# Nanobody variants against para-aminobenzoate synthetase component 2

The target is para-aminobenzoate synthetase component 2 from Alphaproteobacteria.

Target sequence: MILVVDNYDSFVFNVVRYFEELGETVRVVRNDALDVPGIRALNPEAVVISPGPCTPAEAGVSLSAIRELSGELPILGVCLGHQAIGAAFGGRVERAGRPLHGQATPIRHGGEGLFSGLPQPMQVGRYHSLIVTPTPEMERRLSVDAVSSEGEVMALSHRTHPTWGIQFHPESVLTENGHALFANFLKGARAWRGAAQTKVADAVG

Starting nanobody, numbered sequentially rather than by an antibody scheme: QLQLVESGGGLVQAGGSMRLSCAASRNIKYAPLGWHRQAPGKQRELVAKILDDRTTYADSVKGRFTISRDNTKNTVYLQMNSLKVEDTAVYYCAAYSVQSIEAYWGQGTQVTVSS

Predicted structure:
Amino acid sequence: MILVVDNYDSFVFNVVRYFEELGETVRVVRNDALDVPGIRALNPEAVVISPGPCTPAEAGVSLSAIRELSGELPILGVCLGHQAIGAAFGGRVERAGRPLHGQATPIRHGGEGLFSGLPQPMQVGRYHSLIVTPTPEMERRLSVDAVSSEGEVMALSHRTHPTWGIQFHPESVLTENGHALFANFLKGARAWRGAAQTKVADAVG
Amino acid sequence: QLQLVESGGGLVQAGGSMRLSCAASRNIKYAPLGWHRQAPGKQRELVAKILDDRTTYADSVKGRFTISRDNTKNTVYLQMNSLKVEDTAVYYCAAYSVQSIEAYWGQGTQVTVSS
Repeated sequence: MILVVDNYDSFVFNVVRYFEELGETVRVVRNDALDVPGIRALNPEAVVISPGPCTPAEAGVSLSAIRELSGELPILGVCLGHQAIGAAFGGRVERAGRPLHGQATPIRHGGEGLFSGLPQPMQVGRYHSLIVTPTPEMERRLSVDAVSSEGEVMALSHRTHPTWGIQFHPESVLTENGHALFANFLKGARAWRGAAQTKVADAVG
Repeated sequence: QLQLVESGGGLVQAGGSMRLSCAASRNIKYAPLGWHRQAPGKQRELVAKILDDRTTYADSVKGRFTISRDNTKNTVYLQMNSLKVEDTAVYYCAAYSVQSIEAYWGQGTQVTVSS
């Protein structure tokens, strides 16, 4: 089961639909419906922090879920969720020089991680007025995995935790290969679970 | 691609000690590094893992086993003390790479604890 933390995103069900089309069972909770212990009690295979309005500071449980669950559970942050990941690890969330309101733009990436097997450059749908500006503290924890033509951060990954952020929207019709990007996240989440998590029933034996 | 090679297994008497080593073929970052085991007729289980500076152990080995790593040698270790017959299994080293989104597994090393 994939848990989506809904930051009151008008179109959160596009994210849900993409994961369901990839064969996942999805549960949606509003960012103010559960605390971190409540999220753990659901025992999700991964947590997705949705897009949403406002800033990461106003995104309910999103920041604390990242801070407390990164390294424990696979986490993907989309748009606002990406900004929350940046902020949680010391990045600054600032206004973009040129806000985008539904435009396809190219991004450049390293061809690894979530971008394995994806085109270079990749066309992505962008709907954001905020960006993550790197700091030295952030860069000790997070890798910048994709950038816009102007050098803005478009994707982040934690250097050792299964925690990824993407500023753009894979669930948008403007994004090429959005399903493949989510499939890469699911592949990484399953591999981490097999290598890093213990089934409680077998821990005695 | 990435290869993990376990060593240090063998036969040991109950109450004895043994140290397993796992050498990685490349200098790449991992999260996490861990030891698993599979006893005959049982599913493979996590025994110990290390993520950043934090270690986690299965209840059955807590206080007896210690995981550690040497990043300069790309090697992870499992020190096993106070061994029990129930610890008899094939022991596998595992590594996860955020960069490749893949888990890597060694071929295993047999540990046999005799009474």

All structures and binding effects described here are inferred by computation, not observed in an experiment.

## Contacts along the target's C-terminal helix

The first mutant carries K49E in the binder's CDR2, and the model makes it far less likely to bind than the starting design. Lys49 rests against target Ala196 and hydrogen-bonds to its backbone, whereas the glutamate mutant cannot be placed reliably on the target. Lysine can donate a hydrogen bond to a backbone carbonyl and a carboxylate cannot, which may explain the loss. The starting design remains the parent, meaning the best design so far, from which the next mutant is made.

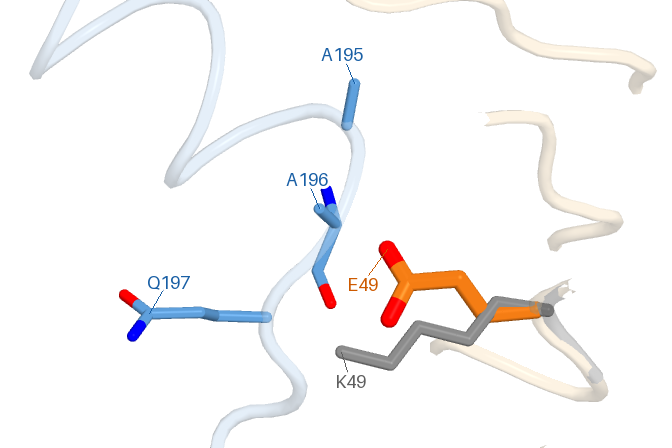
K49E laid onto the parent's pose near target Ala195, Ala196 and Gln197, with the old side chain gray, the new one orange and target residues blue. In every panel, a dashed line is a polar contact in that particular model; the text follows the consensus of the predictions, so the two can differ.

With Y96F, in CDR3, the modelled interaction gets stronger. Tyr96 lies against target Gly188, Ala191 and Trp192 and hydrogen-bonds to the Gly188 backbone. Phenylalanine gives up that bond, keeps the packing and also reaches target Trp164. Elsewhere, binder Ala94 now meets target Ala195, and binder Trp105 meets target Gly194. In this largely nonpolar site, burying the hydroxyl probably costs more than its hydrogen bond repays. Y96F is carried forward.

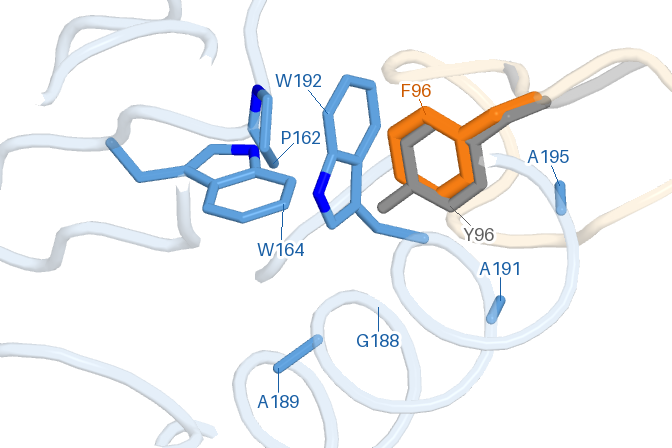
Y96F among target Trp164, Gly188, Ala191 and Trp192.

A94G, at the base of CDR3, has a negative predicted effect. Glycine loses the alanine's contact with target Ala195. Binder His36 also stops packing against Ala195, and binder Pro32 parts from target Trp192. The methyl group seems to support the surrounding fit, so Ala94 stays.

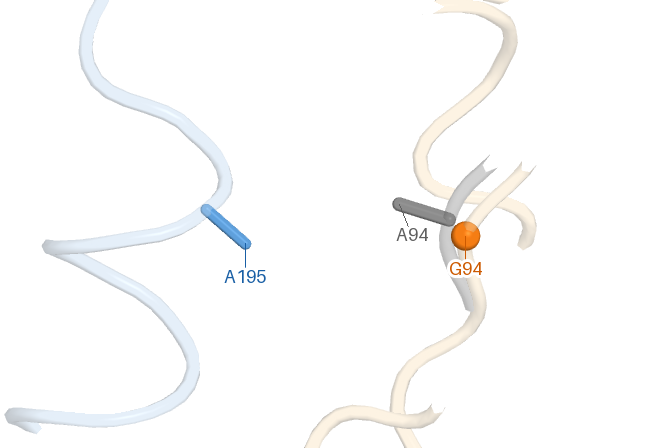
A94G beside target Ala195.

The CDR3 mutant F96I is expected to be a much weaker binder. The parent's ring touches target Trp164, Gly188, Ala191 and Trp192, but with isoleucine no dependable complex emerges. A shorter, branched side chain presumably cannot cover the same surface as a flat ring, hydrophobic though it is.

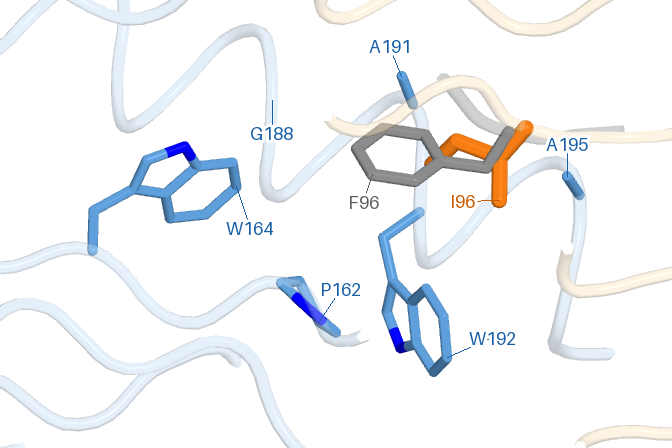
F96I with target Trp164, Gly188, Ala191 and Trp192.

## Around the target's Thr160 loop and Trp164

D52T, in CDR2, weakens the modelled interaction. Asp52 hydrogen-bonds to target Thr160 and His161, while threonine keeps only the bond to Thr160. A new contact between binder Leu51 and target Trp192 does not make up the difference, which suggests that the link to His161 matters.

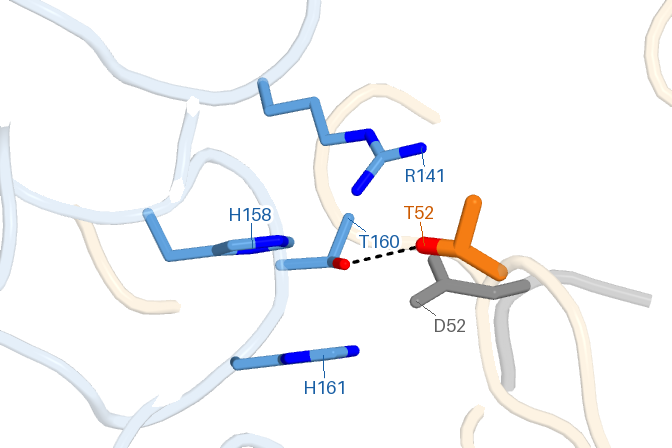
D52T next to target Thr160 and His161.

For D52Q, at the same position, the predicted effect is strongly negative. Glutamine leans on target Thr160 but hydrogen-bonds to neither it nor His161. Taken together, these substitutions suggest that a short carboxylate has the right reach and chemistry for this loop, and that the penalty grows as its hydrogen bonding is removed. The parent keeps Asp52.

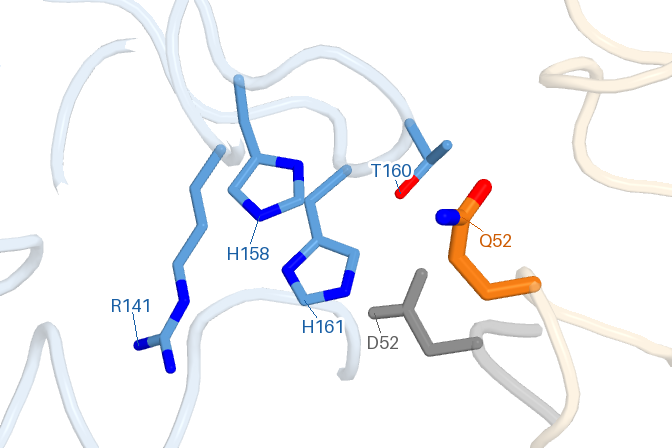
D52Q next to target Thr160 and His161.

V98L makes the nanobody far less likely to bind, by the model. Val98, in CDR3, fits against target Thr160 and Trp164, and the leucine mutant has no trustworthy bound arrangement to compare with it. Both residues are nonpolar, so the likely problem is leucine's extra length or different branching in a confined space.

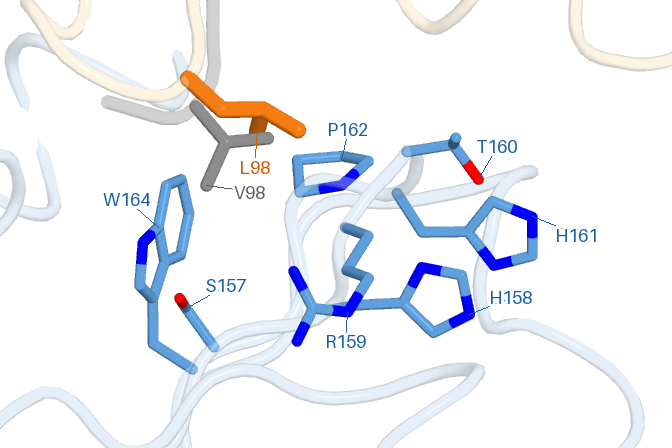
V98L near target Thr160, Pro162 and Trp164.

The CDR2 mutation R54S gives what is expected to be a weaker binder. Neither arginine nor serine touches the target consistently. The contact changes appear in CDR3, where binder Ile101 gains target Trp164 but loses Asn184 and Lys187. The effect may be indirect, since contacts at position 54 do not explain it.

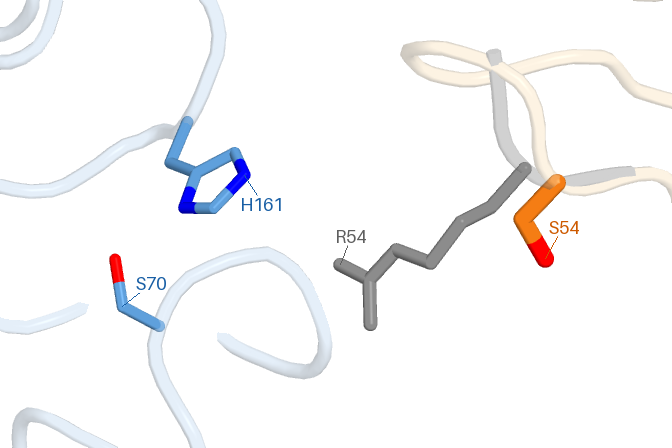
R54S with target Ser70 and His161.

Shortening that CDR3 isoleucine, in I101V, also has a negative predicted effect. Ile101 spans target Gly113, Asn184, Lys187 and Gly188, and valine retains all but Asn184. Isoleucine's extra carbon appears to supply useful reach, and Ile101 is retained.

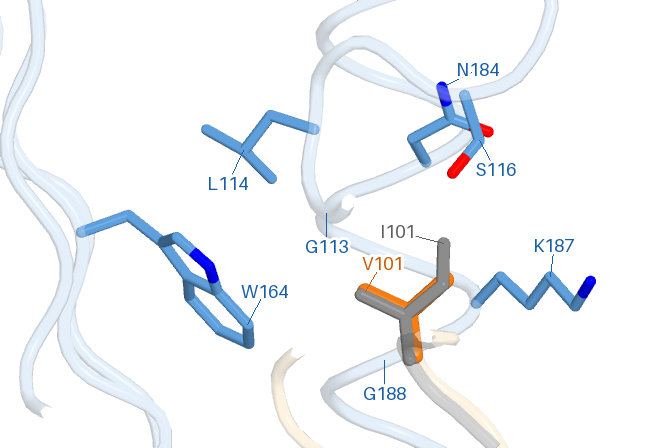
I101V among target Gly113, Asn184, Lys187 and Gly188.

V98T leaves the modelled interaction about as strong as the parent's. Threonine keeps valine's contact with target Trp164, loses the one with Thr160 and forms a hydrogen bond to the backbone of target His158. Binder Tyr30 and Pro32 also lose their packing against target Thr160 and Trp192, respectively. The gain may offset the losses. Because threonine is shaped much like valine, the contrast with leucine suggests that shape matters more than polarity here. The parent is unchanged.

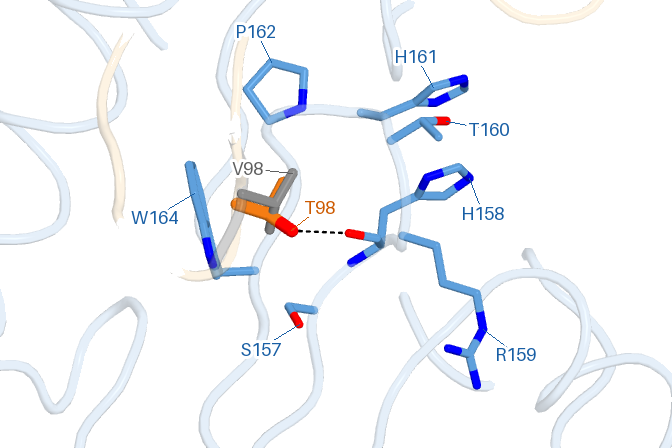
V98T near target His158, Thr160 and Trp164.

With L51F, in CDR2, binding becomes much less likely according to the model. Leu51 nestles against target Gly71, Thr160 and His161, whereas the phenylalanine mutant finds no convincing position on the target. A larger, rigid ring probably fits poorly where these target loops meet.

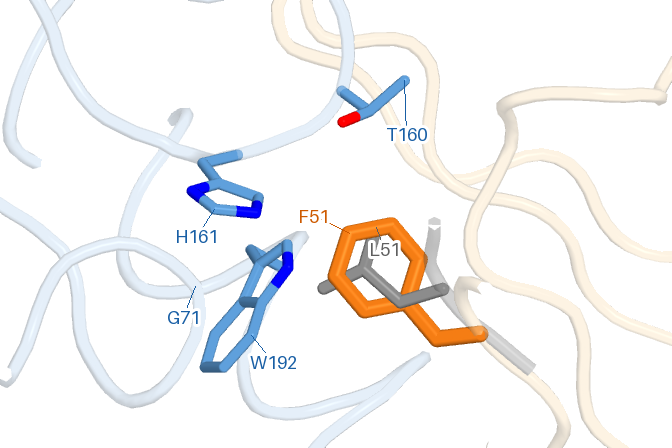
L51F among target Gly71, Thr160, His161 and Trp192.

## The target's Trp192 patch and the rim of the site

Back in CDR3, F96W makes the modelled interaction much weaker. Phe96 fits against target Trp164, Gly188, Ala191 and Trp192, but the geometry of the tryptophan complex is too uncertain to read. The fused rings are plausibly too bulky for the site, so being aromatic does not seem to be enough.

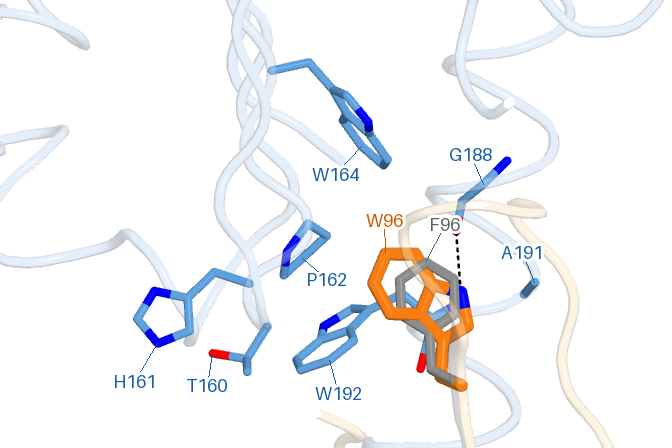
F96W with target Pro162, Trp164, Ala191 and Trp192.

The predicted effect of F96T is also strongly negative. The model settles on no clear binding mode once the ring is gone. Small, polar threonine probably leaves the space between target Trp164 and Trp192 unfilled. Of the residues tried at position 96, phenylalanine appears to match best in size, flatness and nonpolar character, and it stays.

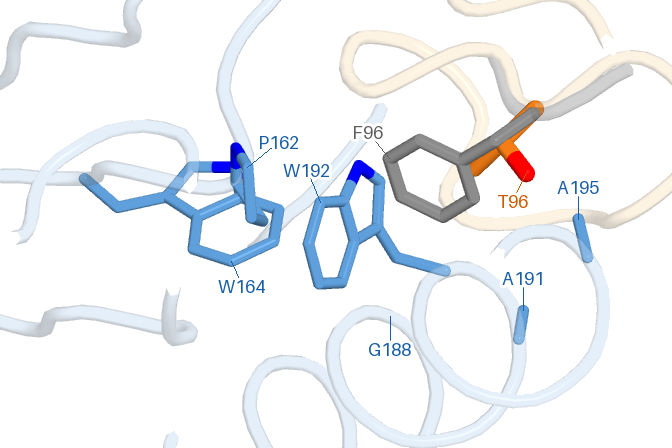
F96T with target Trp164, Gly188, Ala191 and Trp192.

Q99R, further along CDR3, is expected to give a stronger binder. Gln99 makes a main-chain hydrogen bond with the backbone of target Gly113. Arginine preserves it, and also lies against target Glu112 and forms a salt bridge with it. The gain probably comes from pairing a long, positive side chain with an acidic residue that glutamine leaves unused. This mutant, carrying Y96F and Q99R, becomes the parent.

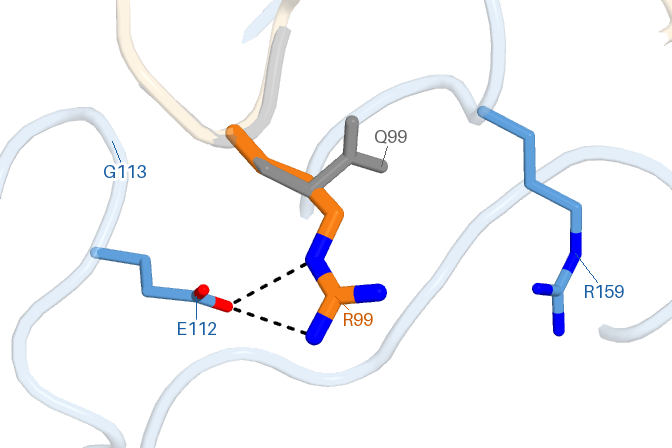
Q99R beside target Glu112, Gly113 and Arg159.

With P32M, in CDR1, the nanobody is far more likely to bind, by the model. Proline touches only target Trp192, while methionine extends to Ala195 and Ala196 as well. Its neighbours adjust too: binder Leu51 gains packing against target Thr160 and Trp192, and binder Asp52 against Thr160. Meanwhile, binder Ala94 loses target Ala195 and binder Phe96 loses target Trp164. A flexible, nonpolar side chain seems to cover helix surface beyond proline's reach, and releasing proline's backbone constraint may also help. P32M joins the parent.

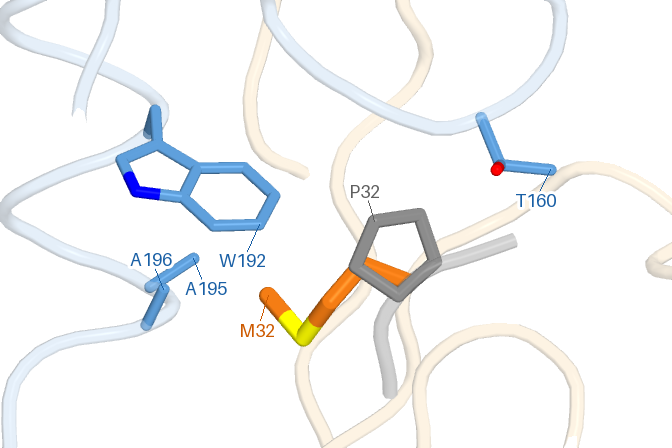
P32M near target Trp192, Ala195 and Ala196.

Y30S, also in CDR1, has an essentially neutral predicted effect. Tyr30 rests on target Arg159 and Thr160, which serine only grazes. The ring's contact apparently contributes little, a reminder that a residue can touch the target without being important. With no clear gain, the parent keeps Tyr30.

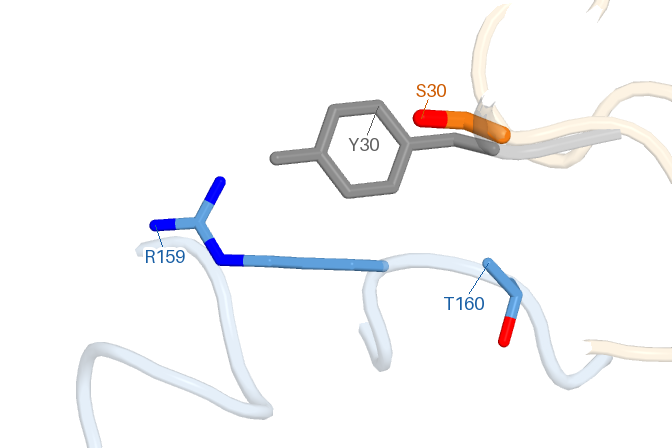
Y30S beside target Arg159 and Thr160.

## The whole interface

The best design in the series combines P32M, Y96F and Q99R. It is expected to be a much stronger binder than the starting design, and its interface is modelled with confidence.

Final sequence: QLQLVESGGGLVQAGGSMRLSCAASRNIKYAMLGWHRQAPGKQRELVAKILDDRTTYADSVKGRFTISRDNTKNTVYLQMNSLKVEDTAVYYCAAFSVRSIEAYWGQGTQVTVSS

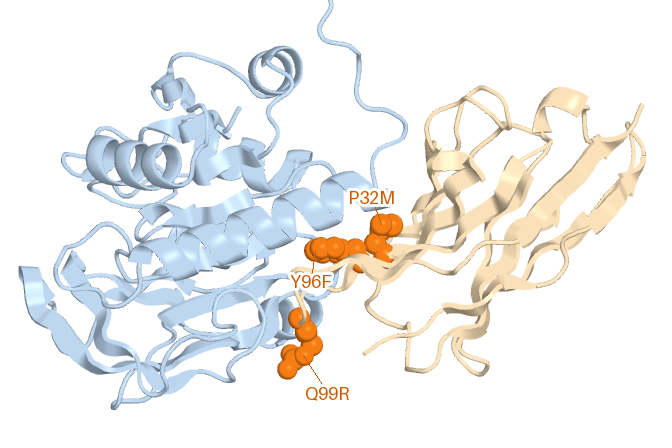
The final complex, with the target pale blue, the binder pale orange and the side chains changed by P32M, Y96F and Q99R as orange spheres.

The predictions favor a binder that covers the target helix from Gly188 to Ala196 with well-fitted nonpolar side chains: phenylalanine at position 96 and methionine at 32, with isoleucine at 101 reaching back to target Asn184. Against the target's Thr160 loop, they favor leucine at 51 and a small, beta-branched residue, valine or threonine, at 98.

Around this packing, the preferred polar residues each have a specific partner. Binder Lys49 bonds to the backbone of target Ala196, binder Asp52 to target Thr160 and His161, and binder Arg99 pairs with target Glu112. The binder's Ala94 and Arg54 are also worth keeping, although the role of Arg54 is unclear, while position 30 tolerates serine.

The changes to avoid, by the model, are reversing the charge at 49, replacing the carboxylate at 52, adding bulk at 51 or 98, shortening 101, and making 96 either smaller or larger than phenylalanine.